Interviewer: The target is a bacterial heme-binding protein, with this sequence: MRTILLDDALHATMEAERLARADSGLPVCLCVTDGSGDLLAFVRMDGAPERLVPIVIAKAYTAVRMRATTEAFRKRLLDGGLTLNDFCDPLLTSLPGGVPLLAEDGRCVAAVAVSGRALADDAALAETYARLLRERLDPARGAD

The starting minibinder is: SEEEEKERLRRELAELFEKIKRLYDEYEEKQKNNPEAKEFVEVVKRNFLKNFPPSKYSSYSLRRLRLYLNAFESLVRALERELARLDR

A model of the two together, with the target as the first chain:
């Protein structure tokens, strides 16, 4: 999986936005980071509440820091009787909807996040968003 | 103090906002011969300018200021890398 470029983030974000617009669900915020957690792209669909802006950014940040979906991180907290404060990072969130892109060697290449729907729906759309981005970053795709 | 820290972060955030605005303009110009890419950067630039204007910073918590400062510094790095790549 190659290093993400800004163009990859922009393209995947616009594709995800089109899919979210085409279904009958609520409007969302979308964002993409690189493997360091550096924000590359952000979109708030018309009608998505402003309160979602810090949430979607925190979801992507958390996915990079934990190298896990925020859904999986939430399960870890619940199963272990832990809270966010135990991790000593006030920027973390446990809300589902953040998804990291991990290479086969475990290196984080990027993360995506969605906020604006029910938590399971945010998570599902974030998985779709991650797949769109992965299709661009897959070295086998370049053979086409 | 907390208020001194917030004021420092607001100033830094405002400086980065103006820098990102210039970098988006430059990136958009370099994409003028790629209509699809140009449209994508226009949408993302508009979203940034609308959602993060300096006029909102006085209302932000310390946590939000720190989250956005991290995000803005990141975006500067990403834009500068892409502009350097396109100059080759």
């Amino acid at each position: 999986m190659r290093t993400i470029l800004l163009d990859d983030a922009l393209h995947a974000t616009m594709e995800a936005e089109r899919l979210a617009r085409a279904d009958s669900g609520l409007p969302v915020c979308l964002c993409v980071t690189d493997g360091s957690g550096d924000l590359l792209a952000f979109v708030r669909m018309d009608g998505a509440p402003e309160r979602l802006v810090p949430i979607v950014i925190a979801k992507a940040y958390t996915a990079v820091r934990m190298r896990a979906t925020t859904e999986a991180f939430r399960k870890r907290l619940l199963d272990g009787g832990l809270t966010l404060n135990d991790f000593c990072d006030p920027l973390l969130t446990s809300l589902p909807g953040g998804v990291p892109l991990l290479a086969e060697d475990g290196r984080c290449v990027a993360a995506v996040a969605v906020s604006g729907r029910a938590l399971a729906d945010d998570a599902a759309l974030a998985e779709t968003y991650a797949r769109l981005l992965r299709e661009r970053l897959d070295p086998a795709r370049g053979a086409d | 103090s907390e208020e001194e820290e917030k004021e420092r972060l607001r100033r830094e955030l405002a400086e980065l906002f103006e820098k990102i605005k210039r970098l988006y303009d430059e990136y958009e110009e370099k994409q003028k011969n790629n209509p699809e890419a140009k449209e994508f950067v226009e949408v993302v630039k508009r979203n940034f300018l609308k959602n993060f204007p300096p006029s909102k910073y006085s209302s932000y918590s310390l946590r939000r200021l720190r989250l956005y400062l991290n995000a803005f510094e990141s975006l500067v790095r990403a834009l500068e890398r892409e502009l350097a790549r396109l100059d080759r």

Designer: The structures and the effects on binding are all computational predictions, not measured in any experiment.

Interviewer: The first mutant changes the binder's leucine 9 to isoleucine and arginine 66 to methionine. What happens?

Designer: The pair is expected to help greatly, so it becomes the template, the design we build on unless a mutant beats it. Position 9, in helix 1, has no lasting target contact either way. In helix 4, Arg66 grazes the target's Leu91, while Met66 grazes both Pro90 and Leu91. An uncharged side chain may suit that nonpolar loop, but such light contacts hardly explain the size of the gain.

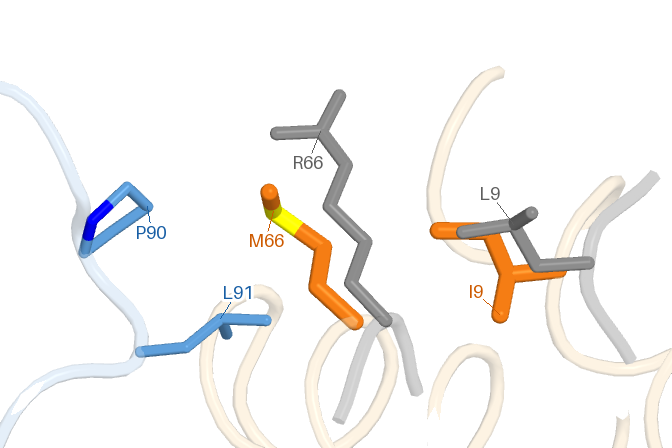
Arginine 66 to methionine and leucine 9 to isoleucine, with old side chains gray, new ones orange, and target Pro90 and Leu91 blue. The close-ups each come from a single predicted structure, whose polar contacts are dashed; a bond that most other predictions lack is treated as absent in the text.

Interviewer: What about valine 44 to phenylalanine with glutamate 82 to methionine?

Designer: That is expected to hurt. In helix 2, Val44 rests on the target's Leu10 and Ala41, and the ring also reaches its Thr13, Met14, Phe42 and Val43. Met82, in helix 4, keeps target Leu6 and adds Leu5. However, the binder's Asn47 leaves target Phe42, so the extra bulk may disturb neighboring packing.

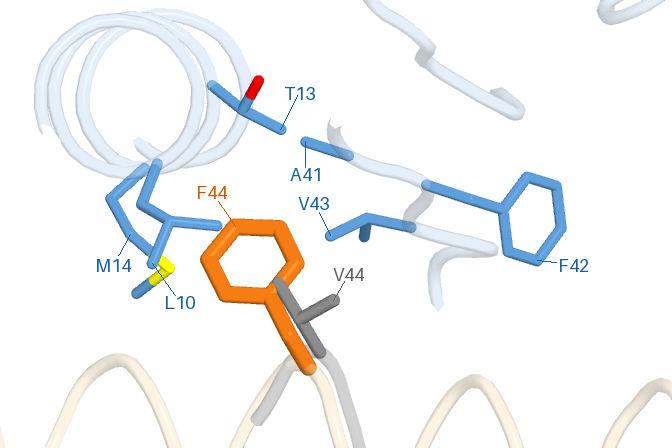
Valine 44 to phenylalanine, with target Leu10, Thr13, Met14, Ala41, Phe42 and Val43.

Interviewer: And asparagine 47 to arginine, plus arginine 63 to leucine?

Designer: These swaps are expected to hurt badly. Arg47 keeps the hydrogen bond to the backbone of target Arg44 but gives up packing on Phe42 and Val43. It pairs with target Glu17 while approaching the like-charged Arg21. Leucine's side chain cannot replace Arg63's hydrogen bonds to the target backbone at Pro90 and Leu92.

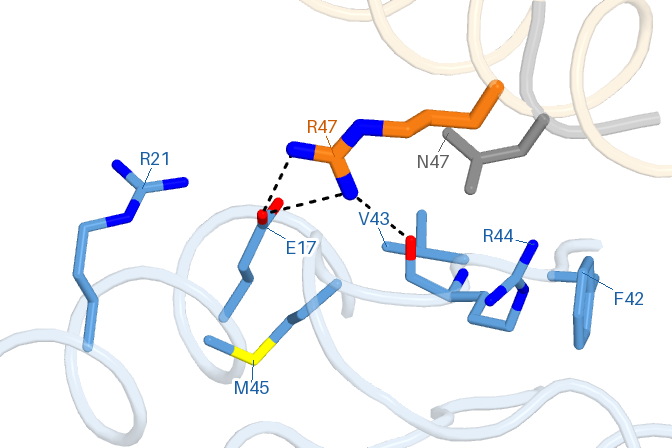
Asparagine 47 to arginine, with target Glu17, Arg21, Phe42, Val43 and Arg44.

Interviewer: How do alanine 37 to aspartate and arginine 77 to glutamate fare?

Designer: They are expected to hurt. Asp37, in helix 2, gains a hydrogen bond to target His11 but puts a negative charge beside Asp7, which alanine only brushes. Glu77, in helix 4, replaces a salt bridge to target Asp38 with another meeting of like charges. Repulsion is the likely cost.

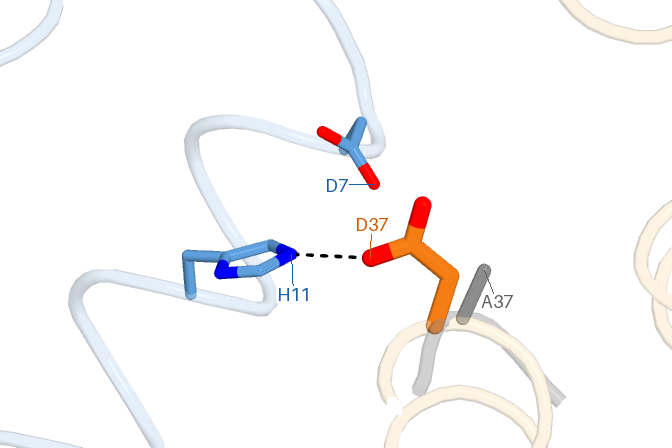
Alanine 37 to aspartate, with target Asp7 and His11.

Interviewer: Suppose we change tyrosine 60 to aspartate and arginine 64 to alanine?

Designer: That is expected to hurt a great deal. Arg64, in helix 4, forms a salt bridge with target Glu50 and lies against Pro54, and alanine does neither. In the binder's loop, Asp60 also loses tyrosine's faint contact with Glu50, leaving neither position steadily engaged.

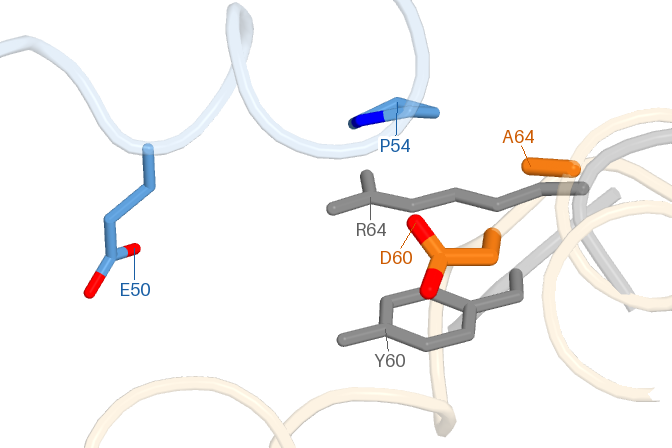
Arginine 64 to alanine and tyrosine 60 to aspartate, with target Glu50 and Pro54.

Interviewer: What comes of alanine 71 to isoleucine and leucine 75 to isoleucine?

Designer: Together they are expected to hurt. Both helix 4 positions firm up light contacts, Ile71 with target Ile57 and Ile75 with Leu39. Yet the binder's Phe52 loses Ile57, and its Arg63 loses the bond to target Pro90. Branching close to the backbone may unsettle how this helix sits.

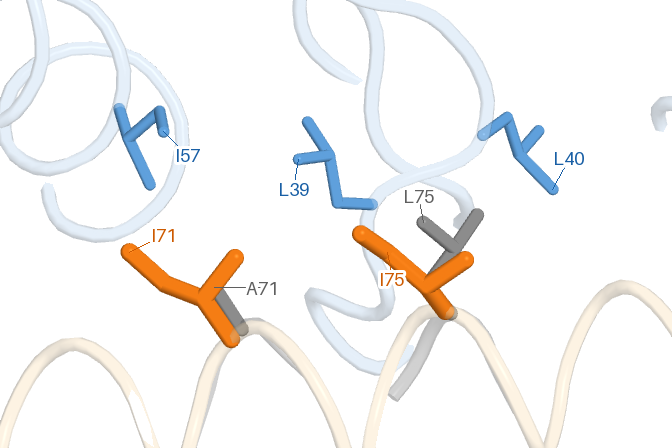
Alanine 71 to isoleucine and leucine 75 to isoleucine, with target Leu39, Leu40 and Ile57.

Interviewer: And arginine 64 to alanine alongside alanine 71 to tyrosine?

Designer: This mutant is expected to hurt severely. Position 64 again lets go of target Glu50 and Pro54. Tyr71 lies against target Leu39 and Phe42, but the binder's Asn47 and Phe52 lose Phe42 and Ile57, respectively. The ring may be competing with its own neighbors for room.

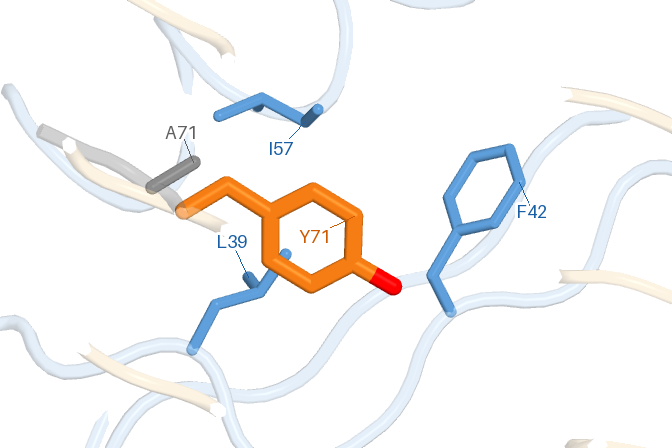
Alanine 71 to tyrosine, with target Leu39, Phe42 and Ile57.

Interviewer: What do tyrosine 27 to tryptophan and asparagine 47 to tyrosine do?

Designer: They are expected to hurt considerably. In helix 1, Trp27 keeps target Leu6 and adds Leu10. Tyr47 covers the target's Met14, Val43 and Arg44, but loses Phe42 and the bond to Arg44's backbone. Asparagine's compact amide probably fits that strand better than a large ring.

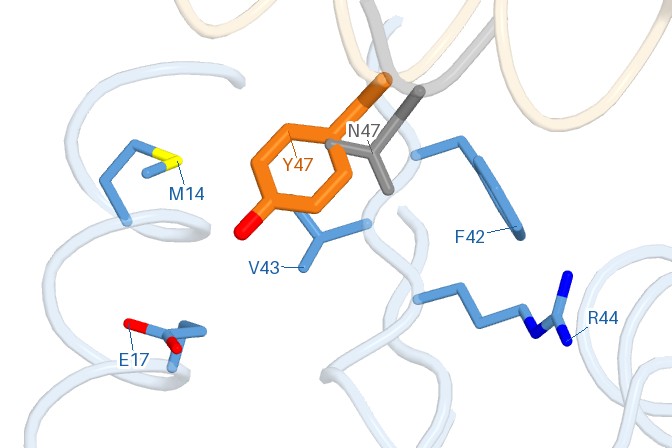
Asparagine 47 to tyrosine, with target Met14, Phe42, Val43 and Arg44.

Interviewer: How about arginine 63 to isoleucine with glutamate 82 to valine?

Designer: The combination is expected to hurt. Ile63 touches target Pro90 but forfeits the hydrogen bonds to that loop, whose backbone carbonyls presumably favor a donor such as arginine. Val82 sits against target Leu6, as glutamate already does.

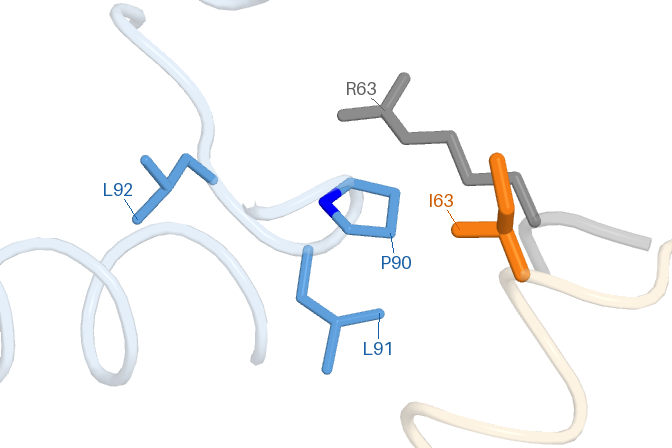
Arginine 63 to isoleucine, with target Pro90, Leu91 and Leu92.

Interviewer: Take alanine 71 to glutamate and glutamate 82 to methionine. What is the prediction?

Designer: They are expected to hurt sharply. Glu71 presses against the target's nonpolar Ile57, which alanine only skims, and shielding a charge from water there is probably costly. Met82 retains target Leu6, but the binder's Arg85 loses target Leu5, and Arg64's salt bridge also disappears.

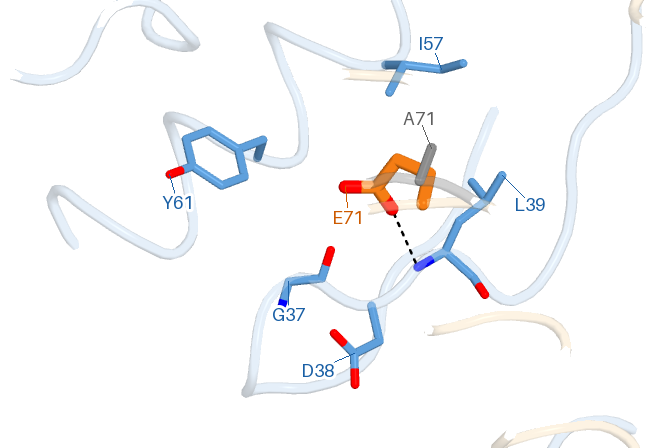
Alanine 71 to glutamate, with target Asp38, Leu39, Ile57 and Tyr61.

Interviewer: And asparagine 47 to methionine with glutamate 82 to isoleucine?

Designer: This pair is expected to hurt. Met47 lies along the target's Phe42, Val43 and Arg44 without asparagine's hydrogen bond, so packing alone may be insufficient there. Ile82 keeps target Leu6, while the binder's Arg85 again slips off Leu5.

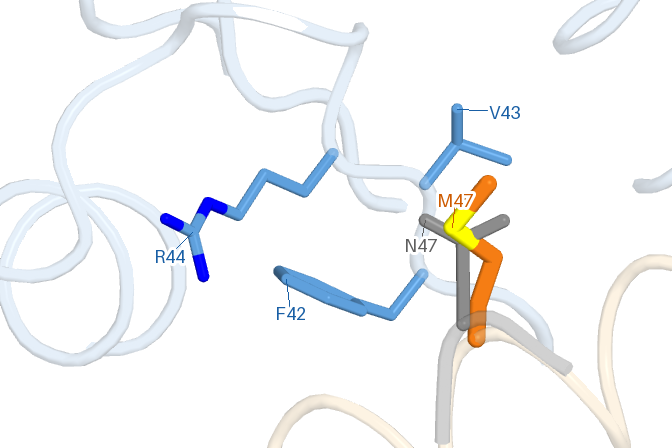
Asparagine 47 to methionine, with target Phe42, Val43 and Arg44.

Interviewer: What if asparagine 47 to methionine comes with arginine 64 to alanine?

Designer: That too is expected to hurt. Met47 touches target Val43 and Arg44 but lacks both the Phe42 contact and the backbone bond. Ala64 gives up target Glu50 and Pro54. The predicted penalty is smaller than in the earlier Ala64 mutants, so the accompanying swap seems to matter.

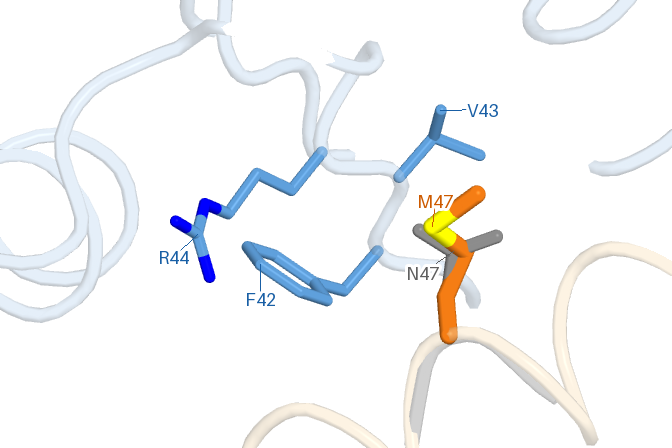
Asparagine 47 to methionine, shown with the target's Phe42, Val43 and Arg44.

Interviewer: Where do phenylalanine 40 to glutamine and valine 43 to leucine leave us?

Designer: They are expected to make little difference, so the template stays. In helix 2, Gln40 preserves the ring's contacts with target Leu10, His11 and Met14 and adds a hydrogen bond to His11. Leu43 keeps target Met14 and reaches the target's own Val43. In this pairing, an aromatic residue at 40 appears dispensable.

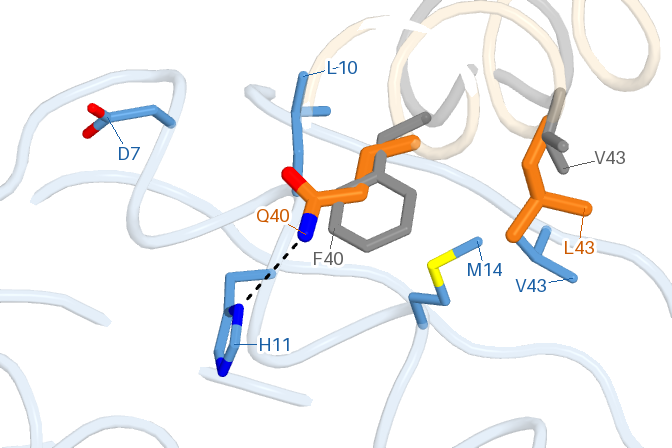
Phenylalanine 40 to glutamine and valine 43 to leucine, with target Leu10, His11, Met14 and Val43.

Interviewer: What about arginine 77 to lysine and glutamate 82 to aspartate?

Designer: They are expected to hurt, although both charges are preserved. Lys77 keeps the salt bridge to target Asp38 but loses arginine's packing against it. Asp82 still touches target Leu6 and adds a bond to its backbone. Side-chain shape may matter, but the contacts don't settle the cause.

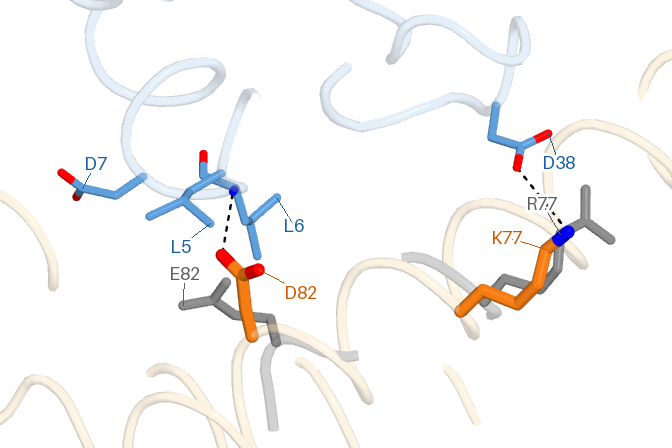
Glutamate 82 to aspartate and arginine 77 to lysine, with target Leu5, Leu6, Asp7 and Asp38.

Interviewer: And arginine 64 to valine, together with tyrosine 68 to phenylalanine?

Designer: Predicted binding is essentially unchanged, and neither swap is kept. Val64 loses the bridge to target Glu50 but, unlike alanine, stays on Pro54. Phe68 keeps tyrosine's contacts with target Pro54 and Ile57 and adds Val53. Covering Pro54 may matter more than the charge pair, or Phe68 may offset a loss.

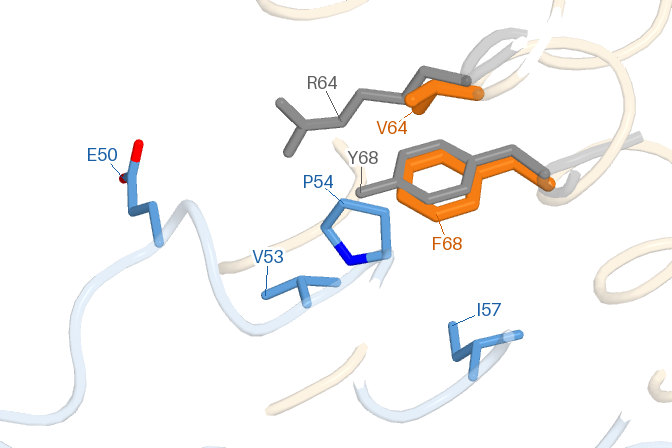
Tyrosine 68 to phenylalanine and arginine 64 to valine, with target Glu50, Val53, Pro54 and Ile57.

Interviewer: How does phenylalanine 40 to glutamine fare with glutamate 82 to isoleucine?

Designer: That pairing is expected to hurt. Gln40 holds target Leu10 and Met14 but this time misses His11, while Ile82 stays on target Leu6. Either the missing histidine contact or the removal of glutamate could be responsible.

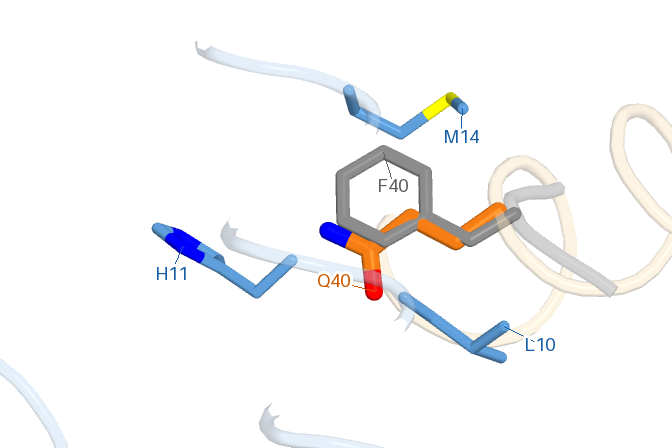
Phenylalanine 40 to glutamine, with target Leu10, His11 and Met14.

Interviewer: What follows from serine 74 to tyrosine and alanine 78 to tyrosine?

Designer: These helix 4 swaps are expected to hurt substantially. Tyr74 remains against target Asp38 but loses serine's bond to the Leu39 backbone. Where Ala78 grazes target Leu39 and Leu40, Tyr78 packs against Leu5, Leu6 and Leu40 and bonds to the backbone of Ile4 and Leu6. The binder's Arg77 loses its salt bridge, however, suggesting that the rings crowd the target loop around Asp38.

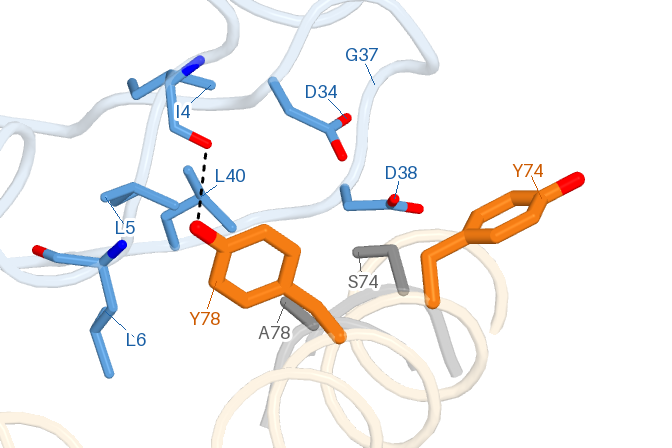
Alanine 78 to tyrosine and serine 74 to tyrosine, with target Ile4, Leu5, Leu6, Asp38 and Leu40.

Interviewer: And serine 59 to lysine with alanine 78 to serine?

Designer: This mutant is expected to help, and it becomes the template. Ser78 turns a glancing contact into a hydrogen bond to the backbone of target Leu39, with little added bulk. In helix 3, Ser59 has no lasting target contact, whereas Lys59 brushes target Glu50 and may add some attraction. Either swap could contribute.

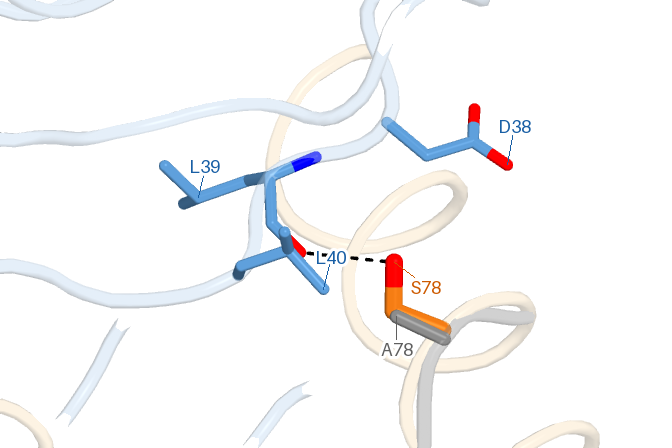
Alanine 78 to serine, with target Asp38, Leu39 and Leu40.

Interviewer: Which design comes out best overall?

Designer: The one carrying Ile9, Lys59, Met66 and Ser78, which is predicted to bind far better than the start. Its sequence is: SEEEEKERIRRELAELFEKIKRLYDEYEEKQKNNPEAKEFVEVVKRNFLKNFPPSKYSKYSLRRLMLYLNAFESLVRSLERELARLDR

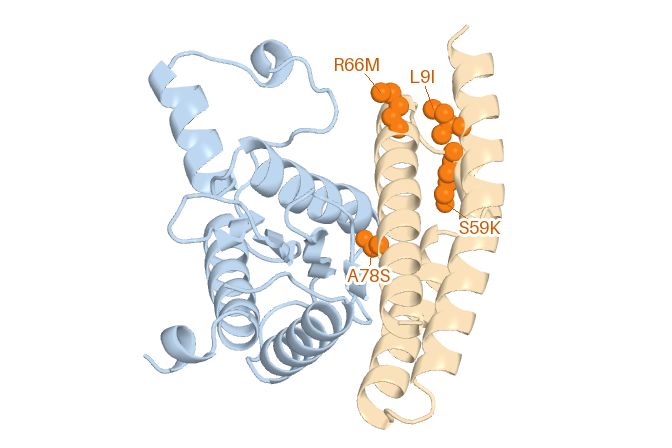
The final complex, with the target pale blue, the binder pale orange, and side chains that differ from the start as orange spheres.

Interviewer: So what does this target want from a binder?

Designer: The predictions favor nonpolar packing from helices 2 and 4, supported by hydrogen bonds to the target backbone. The binder's Phe40, Val43 and Val44 cover the target helix around Leu10 and Met14. Its Phe52, Leu67 and Tyr68 cover the patch around target Val53, Pro54 and Ile57, and position 64 does best with a side chain that reaches Pro54.

For backbone bonds, the models favor asparagine at 47, arginine at 63 and small serines at 74 and 78. The binder's Arg64, Arg77 and Arg81 complement the target's acidic Glu50, Asp38 and Asp34. Glutamate is also favored at 82, since every mutant replacing it falls behind the template, though the contacts don't clearly say why.

Because the swaps come in pairs, these preferences are inferences. They argue against enlarging Ala71, placing large rings at 44, 47, 74 or 78, putting acids beside target Asp7 or Asp38, and trading a backbone hydrogen bond for extra packing.